Student: The target is a DUF4352 domain-containing protein from Clostridium: MDNKINEKTEEDKGPLSIGETAYINDENGVKSMAITIDNVKLTDERNQFSEKEAEKVVVIEYTYENIADEENLYVFDSNFKVYDASGNVLETYPAGAEKYPQAISKGKKCTANMSFALNNESNNLELEFYDNMFNGKASEVFNISAE

The starting minibinder is: GSEYLEFYRENGPLDMQAYLEKEMSKRKISEKGREAIVRRFEKAGAPRLVREARAAFEGDPPQEVVRLVARKAISQHALVSAEEYAAFAEELLA

Structure prediction before any mutation:
């Protein structure tokens, strides 16, 4: 097969791992933002005011960069859907986060934490990123595991 | 003082967030609460969130939709002072 057909592009990449950067294009095909999952850790921290069931709490650290968005970029936990090894969606859990997302201008980066309740023996997770709440298709997929 | 300010200072931001999530599930978020959410996003410099919130709040929005938007505003506690967050909490639950 020739190089152009077999050459991977950012759009053809399979699921990404921890440390690999997803580049997301705007509607004009211009790279507008970048997302990296930096690490995934378990915490014993629990929240006395939460009624959510959490056998484990995973804390996911992510970094996002505003490459080209003139209207500032803000990436929350709600931009992600996180699934356990059985395909069940995880709920967010209010514990373990020490870094919070912010609106960032073009050319800037933000590192933040988000935390989820994990009720599965496996620490393997599938993470879907959505750049638009109304999009029915994930912009990127990550396969990650809590350490 | 505010009971929300005292709570925040005694328990911290993540506990306050969890408390507000639980309380708003028990209550209808009023028009005052919805405007407080929009102002929170305006202060955060997030015009896309302002437009999304205003669109979601048009007409007579289902409370489930309002609560989804509210949770984003609640998570901004680290970007504001304890006093500002407590004032927001009071308006949200009014």
């Amino acid at each position: 097969m020739d190089n152009k057909i077999n050459e991977k592009t950012e759009e053809d990449k399979g699921p990404l791992s921890i440390g690999e950067t997803a580049y997301i294009n705007d509607e004009n095909g211009v790279k507008s933002m970048a997302i990296t999952i930096d690490n995934v850790k378990l915490t014993d921290e629990r929240n006395q005011f939460s009624e959510k069931e959490a056998e484990k709490v995973v804390v996911i650290e992510y970094t996002y960069e505003n490459i080209a968005d003139e209207e500032n970029l803000y990436v929350f936990d709600s931009n992600f859907k996180v699934y356990d090894a059985s395909g069940n969606v995880l709920e967010t859990y209010p514990a373990g986060a020490e870094k919070y997302p912010q609106a960032i201008s073009k050319g800037k980066k933000c590192t933040a934490n988000m935390s989820f309740a994990l009720n599965n023996e496996s620490n393997n997770l599938e993470l879907e990123f959505y750049d638009n709440m109304f999009n029915g298709k994930a912009s990127e997929v990550f396969n990650i595991s809590a350490e | 003082g505010s009971e929300y300010l005292e709570f925040y200072r005694e328990n911290g931001p993540l506990d306050m967030q969890a408390y507000l999530e639980k309380e708003m599930s028990k209550r209808k978020i009023s028009e005052k609460g919805r405007e407080a959410i929009v102002r929170r996003f305006e202060k955060a410099g997030a015009p896309r969130l302002v437009r999304e919130a205003r669109a979601a709040f048009e007409g007579d929005p289902p409370q489930e939709v309002v609560r989804l938007v509210a949770r984003k505003a609640i998570s901004q506690h680290a970007l504001v002072s304890a006093e500002e967050y407590a004032a927001f909490a009071e308006e949200l639950l009014a």

How does it sit?

Tutor: Binder helices 1 and 2 lie against target F49, P94 and A95. Helices 4 and 5 meet target Y74, F76 and M133, with arginines pairing with target D69, E71 and D77. The following loop reaches target Y100 and Q102. All structures and outcomes here are computed, not measured.

Student: Does the candidate E21->Q + G45->R + E52->Q retain, exceed or fall short of the starting design's binding?

Tutor: It is predicted to fall short. Binder Q21 gives up the salt bridge to target K52, and Q52 shifts from target M133 to F134. Binder R45 keeps the backbone hydrogen bond to target N72. The lost charge pair may contribute.

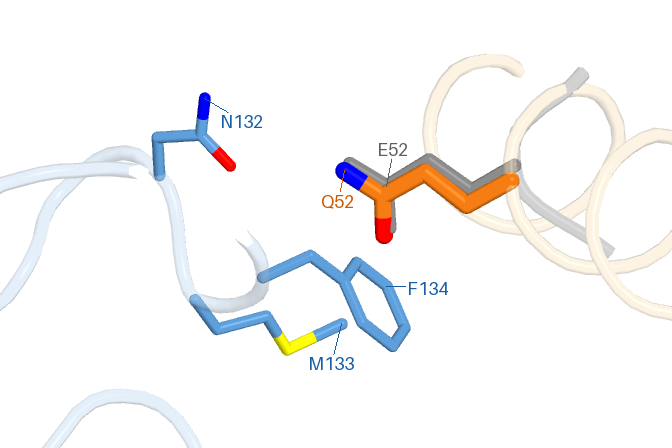
Binder E52->Q near target N132, M133 and F134, with the old side chain gray, the new one orange and target residues blue. The close-ups each come from a single predicted structure, whose polar contacts are dashed; the text goes by what most predictions agree on, which may be fewer bonds.

Student: E23->K + A78->D: gain, loss or wash?

Tutor: A large predicted gain. In the loop, binder D78 reaches target Q102 as well as Y100, and binder P13 now meets Y100. Position 23 has no lasting contact either way, so aspartate's extra reach is the likelier cause. Both edits carry forward.

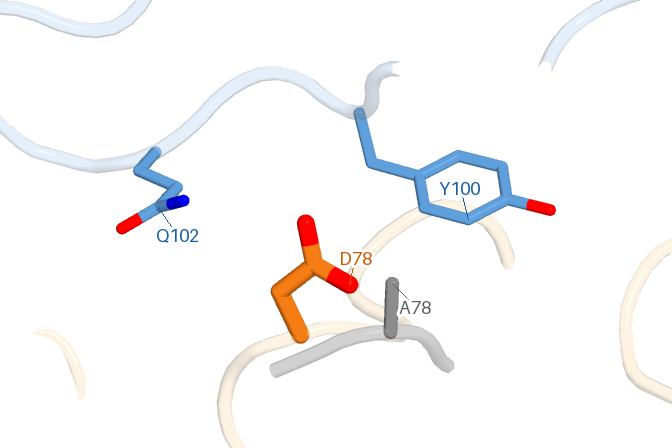
Binder A78->D beside target Y100 and Q102.

Student: Does L14->E + A56->I + Q76->H bind more tightly or loosely than the best design so far?

Tutor: Much more loosely, by prediction. Binder E14 gains hydrogen bonds to target A97 and Y100, and I56 adds target F134. But H76 loses glutamine's hydrogen bond to target Y74 and its packing against Y74 and F76, which may outweigh those additions.

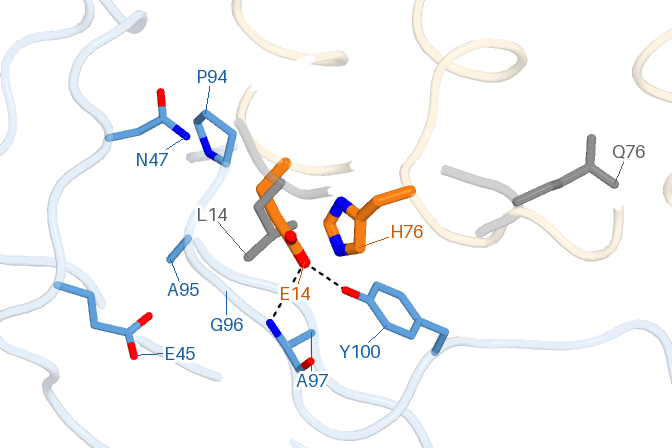
Binder L14->E and Q76->H, with target residues including P94, A97 and Y100.

Student: Is N11->Q + A18->Q + R48->F expected to keep, gain or lose binding?

Tutor: To lose a great deal, with no reliable placement on the target. Binder N11 and A18 rest against target F49, where longer side chains may not fit, and phenylalanine cannot replace R48's salt bridges to target D69 and E71. Without a dependable structure, these remain guesses.

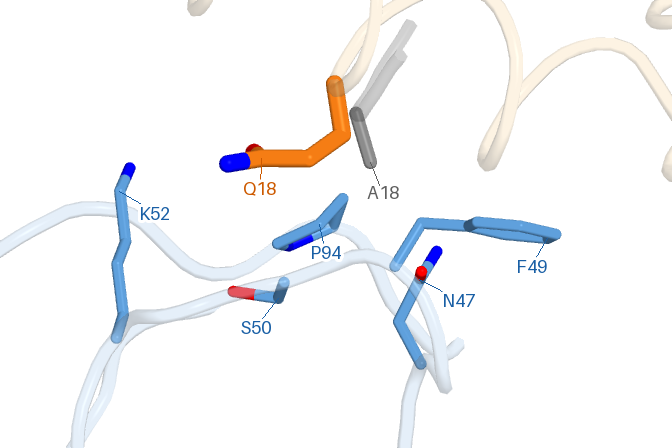
Binder A18->Q with target F49, S50 and P94.

Student: Does D15->A + L49->N + D78->A compromise binding?

Tutor: Yes, severely in the model. Binder A15 drops the hydrogen bond to target N47, polar N49 hardly reaches the rings of target Y74 and F76, and A78 loses target Q102. Any of these could matter.

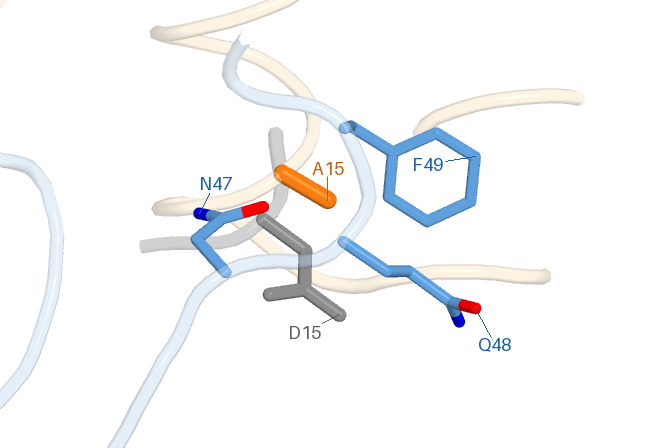
Binder D15->A beside target N47, Q48 and F49.

Student: Does L14->R + D15->G + D78->A match the best design so far?

Tutor: It is predicted to fall far short. Binder R14 loses leucine's packing on target A95 and A97, G15 only grazes target N47 and F49, and A78 comes away from the target. Glycine may also loosen helix 2.

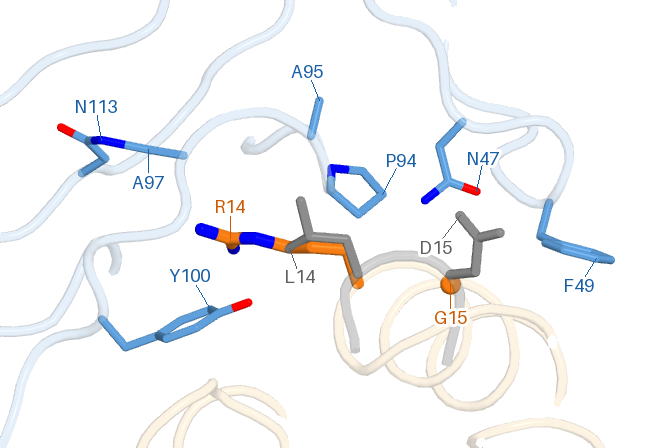
Binder L14->R and D15->G near target N47, F49 and P94.

Student: Gain, loss or wash for R48->H + V69->I?

Tutor: A predicted loss. Binder H48 finds target L73 and the backbone of N72 but gives up the salt bridges to D69 and E71. Binder I69 still touches target M133. Shorter, mostly neutral histidine probably suits that acidic patch less well.

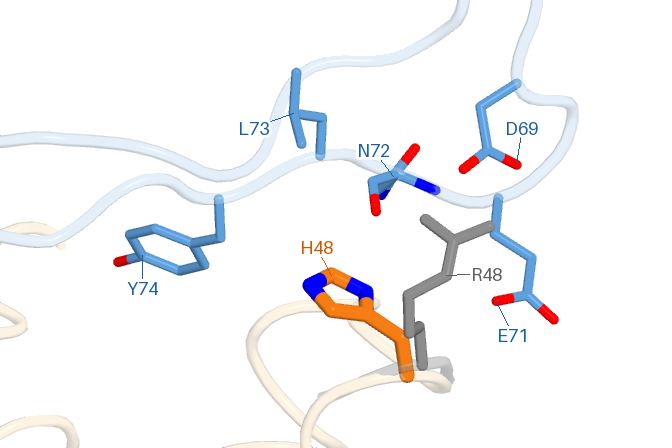
Binder R48->H near target D69, E71, N72 and L73.

Student: Tighter or looser with F7->V + R51->Y + E52->P?

Tutor: Far looser, the model suggests. Binder V7 still meets target F49, but Y51 loses the salt bridge to target E71, and P52 loses the hydrogen bond to target M133's backbone. Proline may also distort helix 4, whose A55 and A56 lose their contacts.

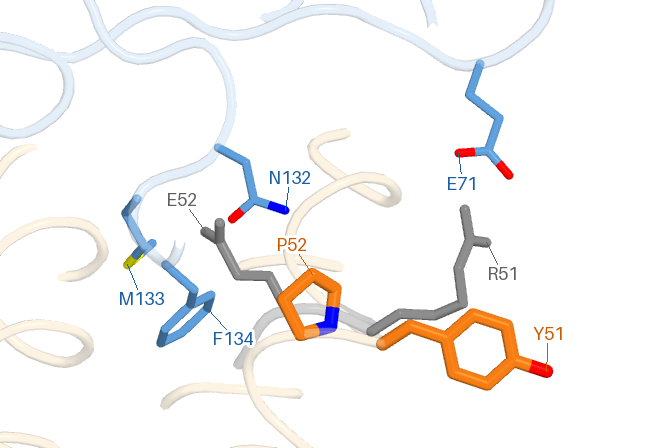
Binder E52->P and R51->Y with target E71, M133 and F134.

Student: What should I expect from R48->E + K72->E + D78->E?

Tutor: Much weaker predicted binding. Binder E48 sits near target D69 and E72 near target D77, so like charges probably repel. Binder E78 keeps its acid but loses target Q102.

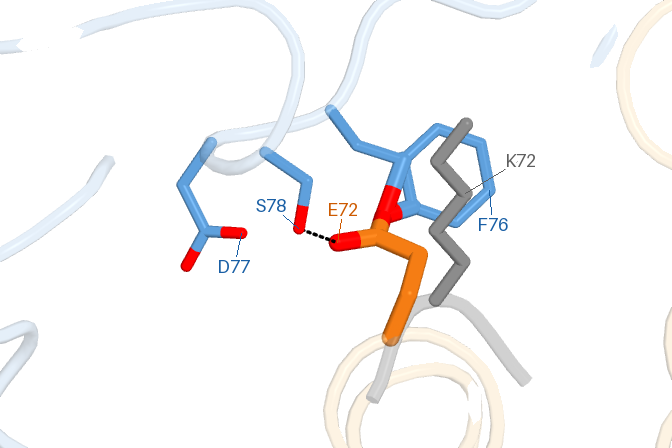
Binder K72->E beside target F76, D77 and S78.

Student: Is binding compromised by V69->L + Q76->H?

Tutor: Yes, the prediction is weaker. Binder L69 stays on target M133, while binder E52 comes off it. Binder H76 hydrogen-bonds to target Y74 but misses F76, perhaps because its rigid ring cannot follow glutamine's path.

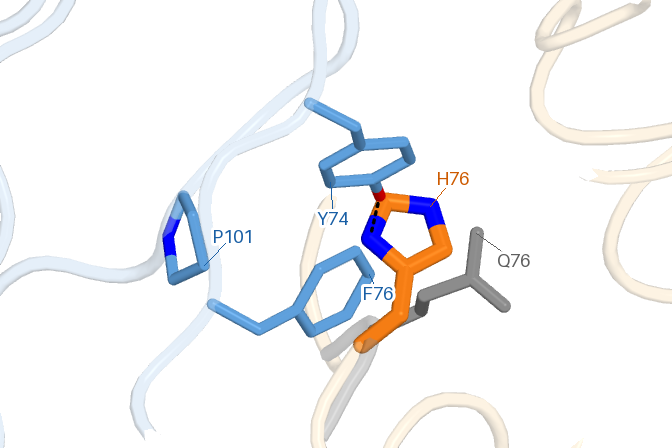
Binder Q76->H near target Y74, F76 and P101.

Student: Does A44->F + A55->I retain, exceed or fall short of the current binding?

Tutor: It is predicted to retain it. Binder F44 lies on target Y74 and I55 on target F134, as the alanines do. The bulk seems tolerated but brings no clear benefit, so neither edit is kept.

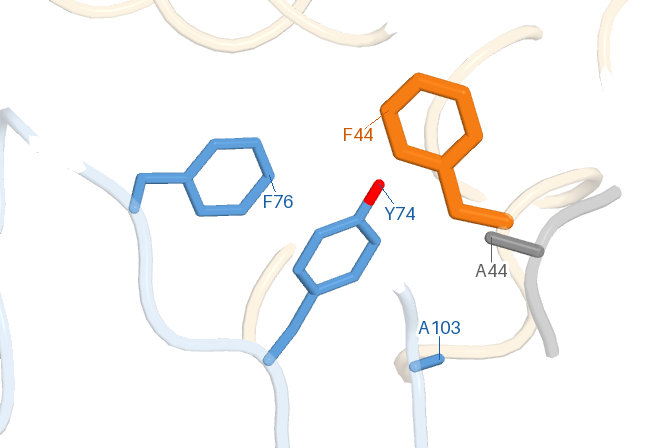
Binder A44->F near target Y74, F76 and A103.

Student: L14->E + K32->R + A46->S: gain, loss or wash?

Tutor: A predicted gain, and all three carry forward. Binder E14 hydrogen-bonds to the target backbone at G96 and A97, despite nearby acidic E45. Binder S46 adds a hydrogen bond to target N72's backbone, while position 32 stays out of contact. Satisfying exposed backbone probably helps. L14->E also appears in an earlier losing candidate, so its own share is uncertain.

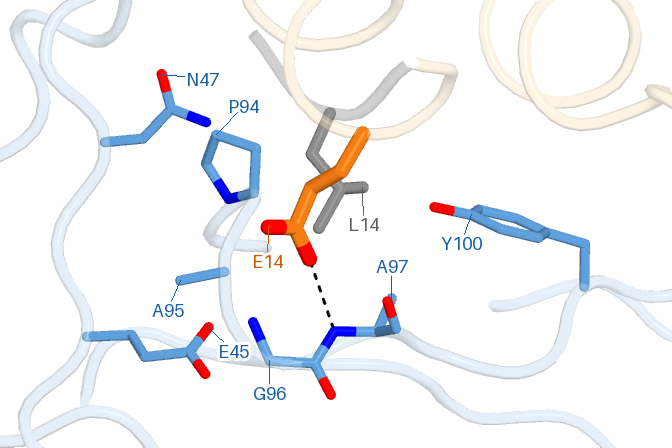
Binder L14->E among target E45, G96, A97 and Y100.

Student: Does K28->P + K72->V bind more tightly or more loosely?

Tutor: Much more loosely, as modelled. Binder V72 keeps target F76 and finds M133 but loses S78, which the longer lysine reaches. Binder position 28 makes no lasting contact, though proline could alter its loop.

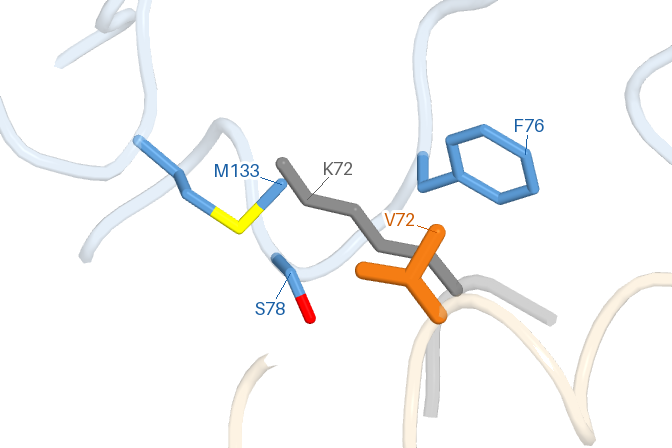
Binder K72->V with target F76, S78 and M133.

Student: Is Y4->F + Q76->H likely to keep, gain or lose binding?

Tutor: A heavy loss is predicted. Binder H76 leaves target Y74 and F76 for Y100. Binder position 4 is out of contact before and after, so suspicion falls on histidine.

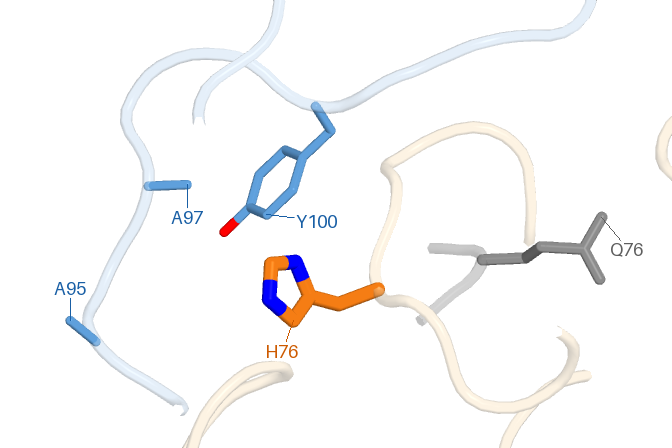
Binder Q76->H near target A95, A97 and Y100, with the old binder laid onto the new pose.

Student: Does E14->M + K22->F compromise binding?

Tutor: No, predicted binding is about the same. Binder M14 packs against target P94, A97 and Y100, losing the bonds to G96 and A97 but avoiding the charge conflict with E45. Binder F22 touches target E51 without lysine's salt bridge. These effects may cancel, and neither edit is kept.

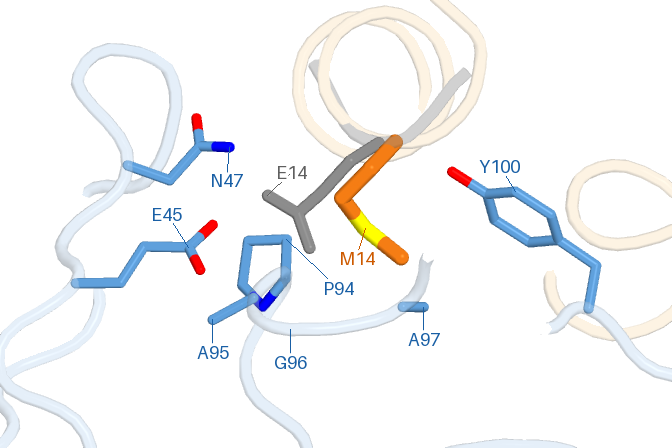
Binder E14->M among target E45, P94, A97 and Y100.

Student: Does A56->I + K72->V hold up against the best design so far?

Tutor: It falls far short in the prediction. Binder I56 moves from target M133 to F134, and V72 again trades target S78 for M133. Hydrophobic contact there apparently does not replace lysine, though neither edit appears alone.

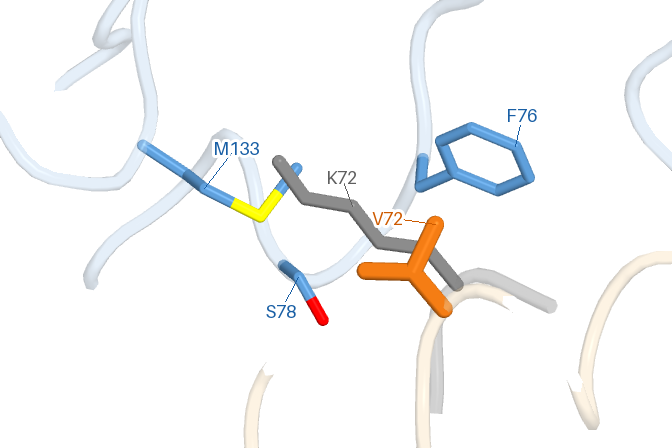
Binder K72->V beside target F76, S78 and M133.

Student: And F41->M + Q76->H: gain, loss or wash?

Tutor: A large predicted loss. Binder H76 keeps the hydrogen bond to target Y74 but loses F76. Binder position 41 stays off the target, so the local contacts hardly explain a drop this size.

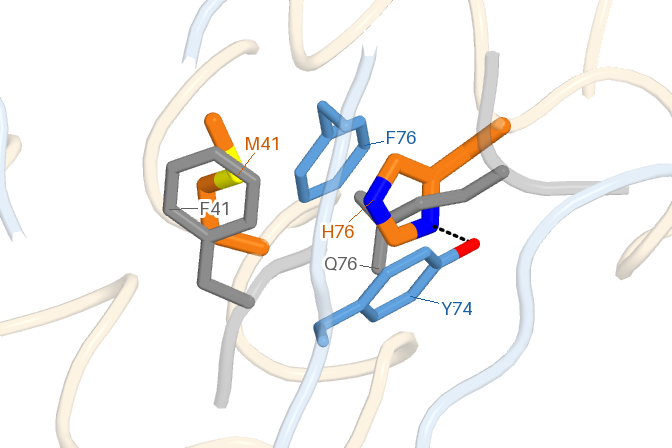
Binder Q76->H and F41->M, with target Y74 and F76.

Student: Tighter or looser with R40->L + Q76->H?

Tutor: Much looser, by prediction. Binder position 40 stays out of contact, while H76 keeps target F76 and loses Y74. Histidine never holds both rings as glutamine does, and every candidate carrying it fares worse, though always alongside other edits.

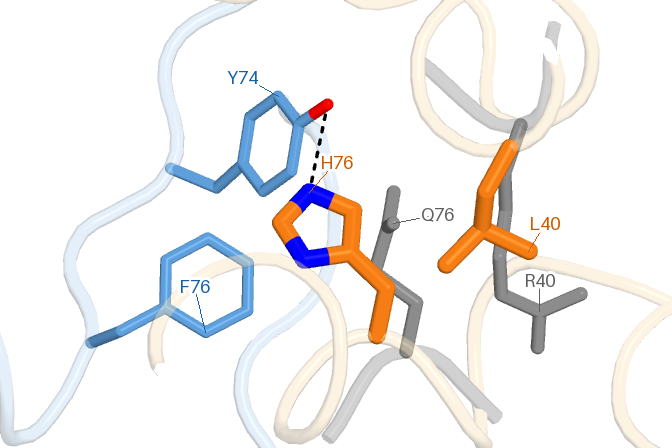
Binder Q76->H and R40->L, with target Y74 and F76.

Student: Which design is best overall?

Tutor: The one carrying L14->E + E23->K + K32->R + A46->S + A78->D, predicted to bind far better than the start, with a confidently modelled interface: GSEYLEFYRENGPEDMQAYLEKKMSKRKISERGREAIVRRFEKAGSPRLVREARAAFEGDPPQEVVRLVARKAISQHDLVSAEEYAAFAEELLA

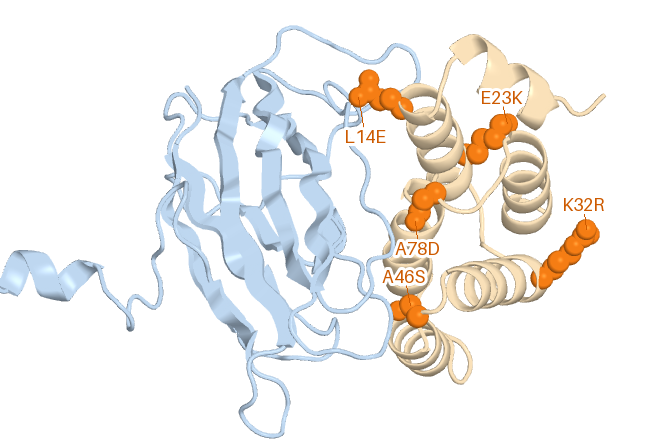
The final complex, with the target pale blue, the binder pale orange and side chains that differ from the start as orange spheres.

Student: What does this target want from a binder?

Tutor: Edits come in groups, so each position's role is inferred. Around target Y74 and F76, the predictions favor hydrophobic L49, long K72 and a Q76 that spans both rings. They favor D78 toward target Y74, Q102 and A103, and binder arginines 48, 51 and 71 opposite target D69, E71 and D77.

They also favor keeping binder D15 at target N47, F7 and small A18 at target F49, E21 at target K52, and E52 at target M133. Binder S46 offers a hydroxyl to the target backbone, while position 14 accommodates glutamate or methionine.

The predictions argue against binder acids at 48 or 72, valine at 72, histidine at 76, shortening D15 or D78, and proline at 52. Extra bulk at 44 and 55 brings no predicted benefit.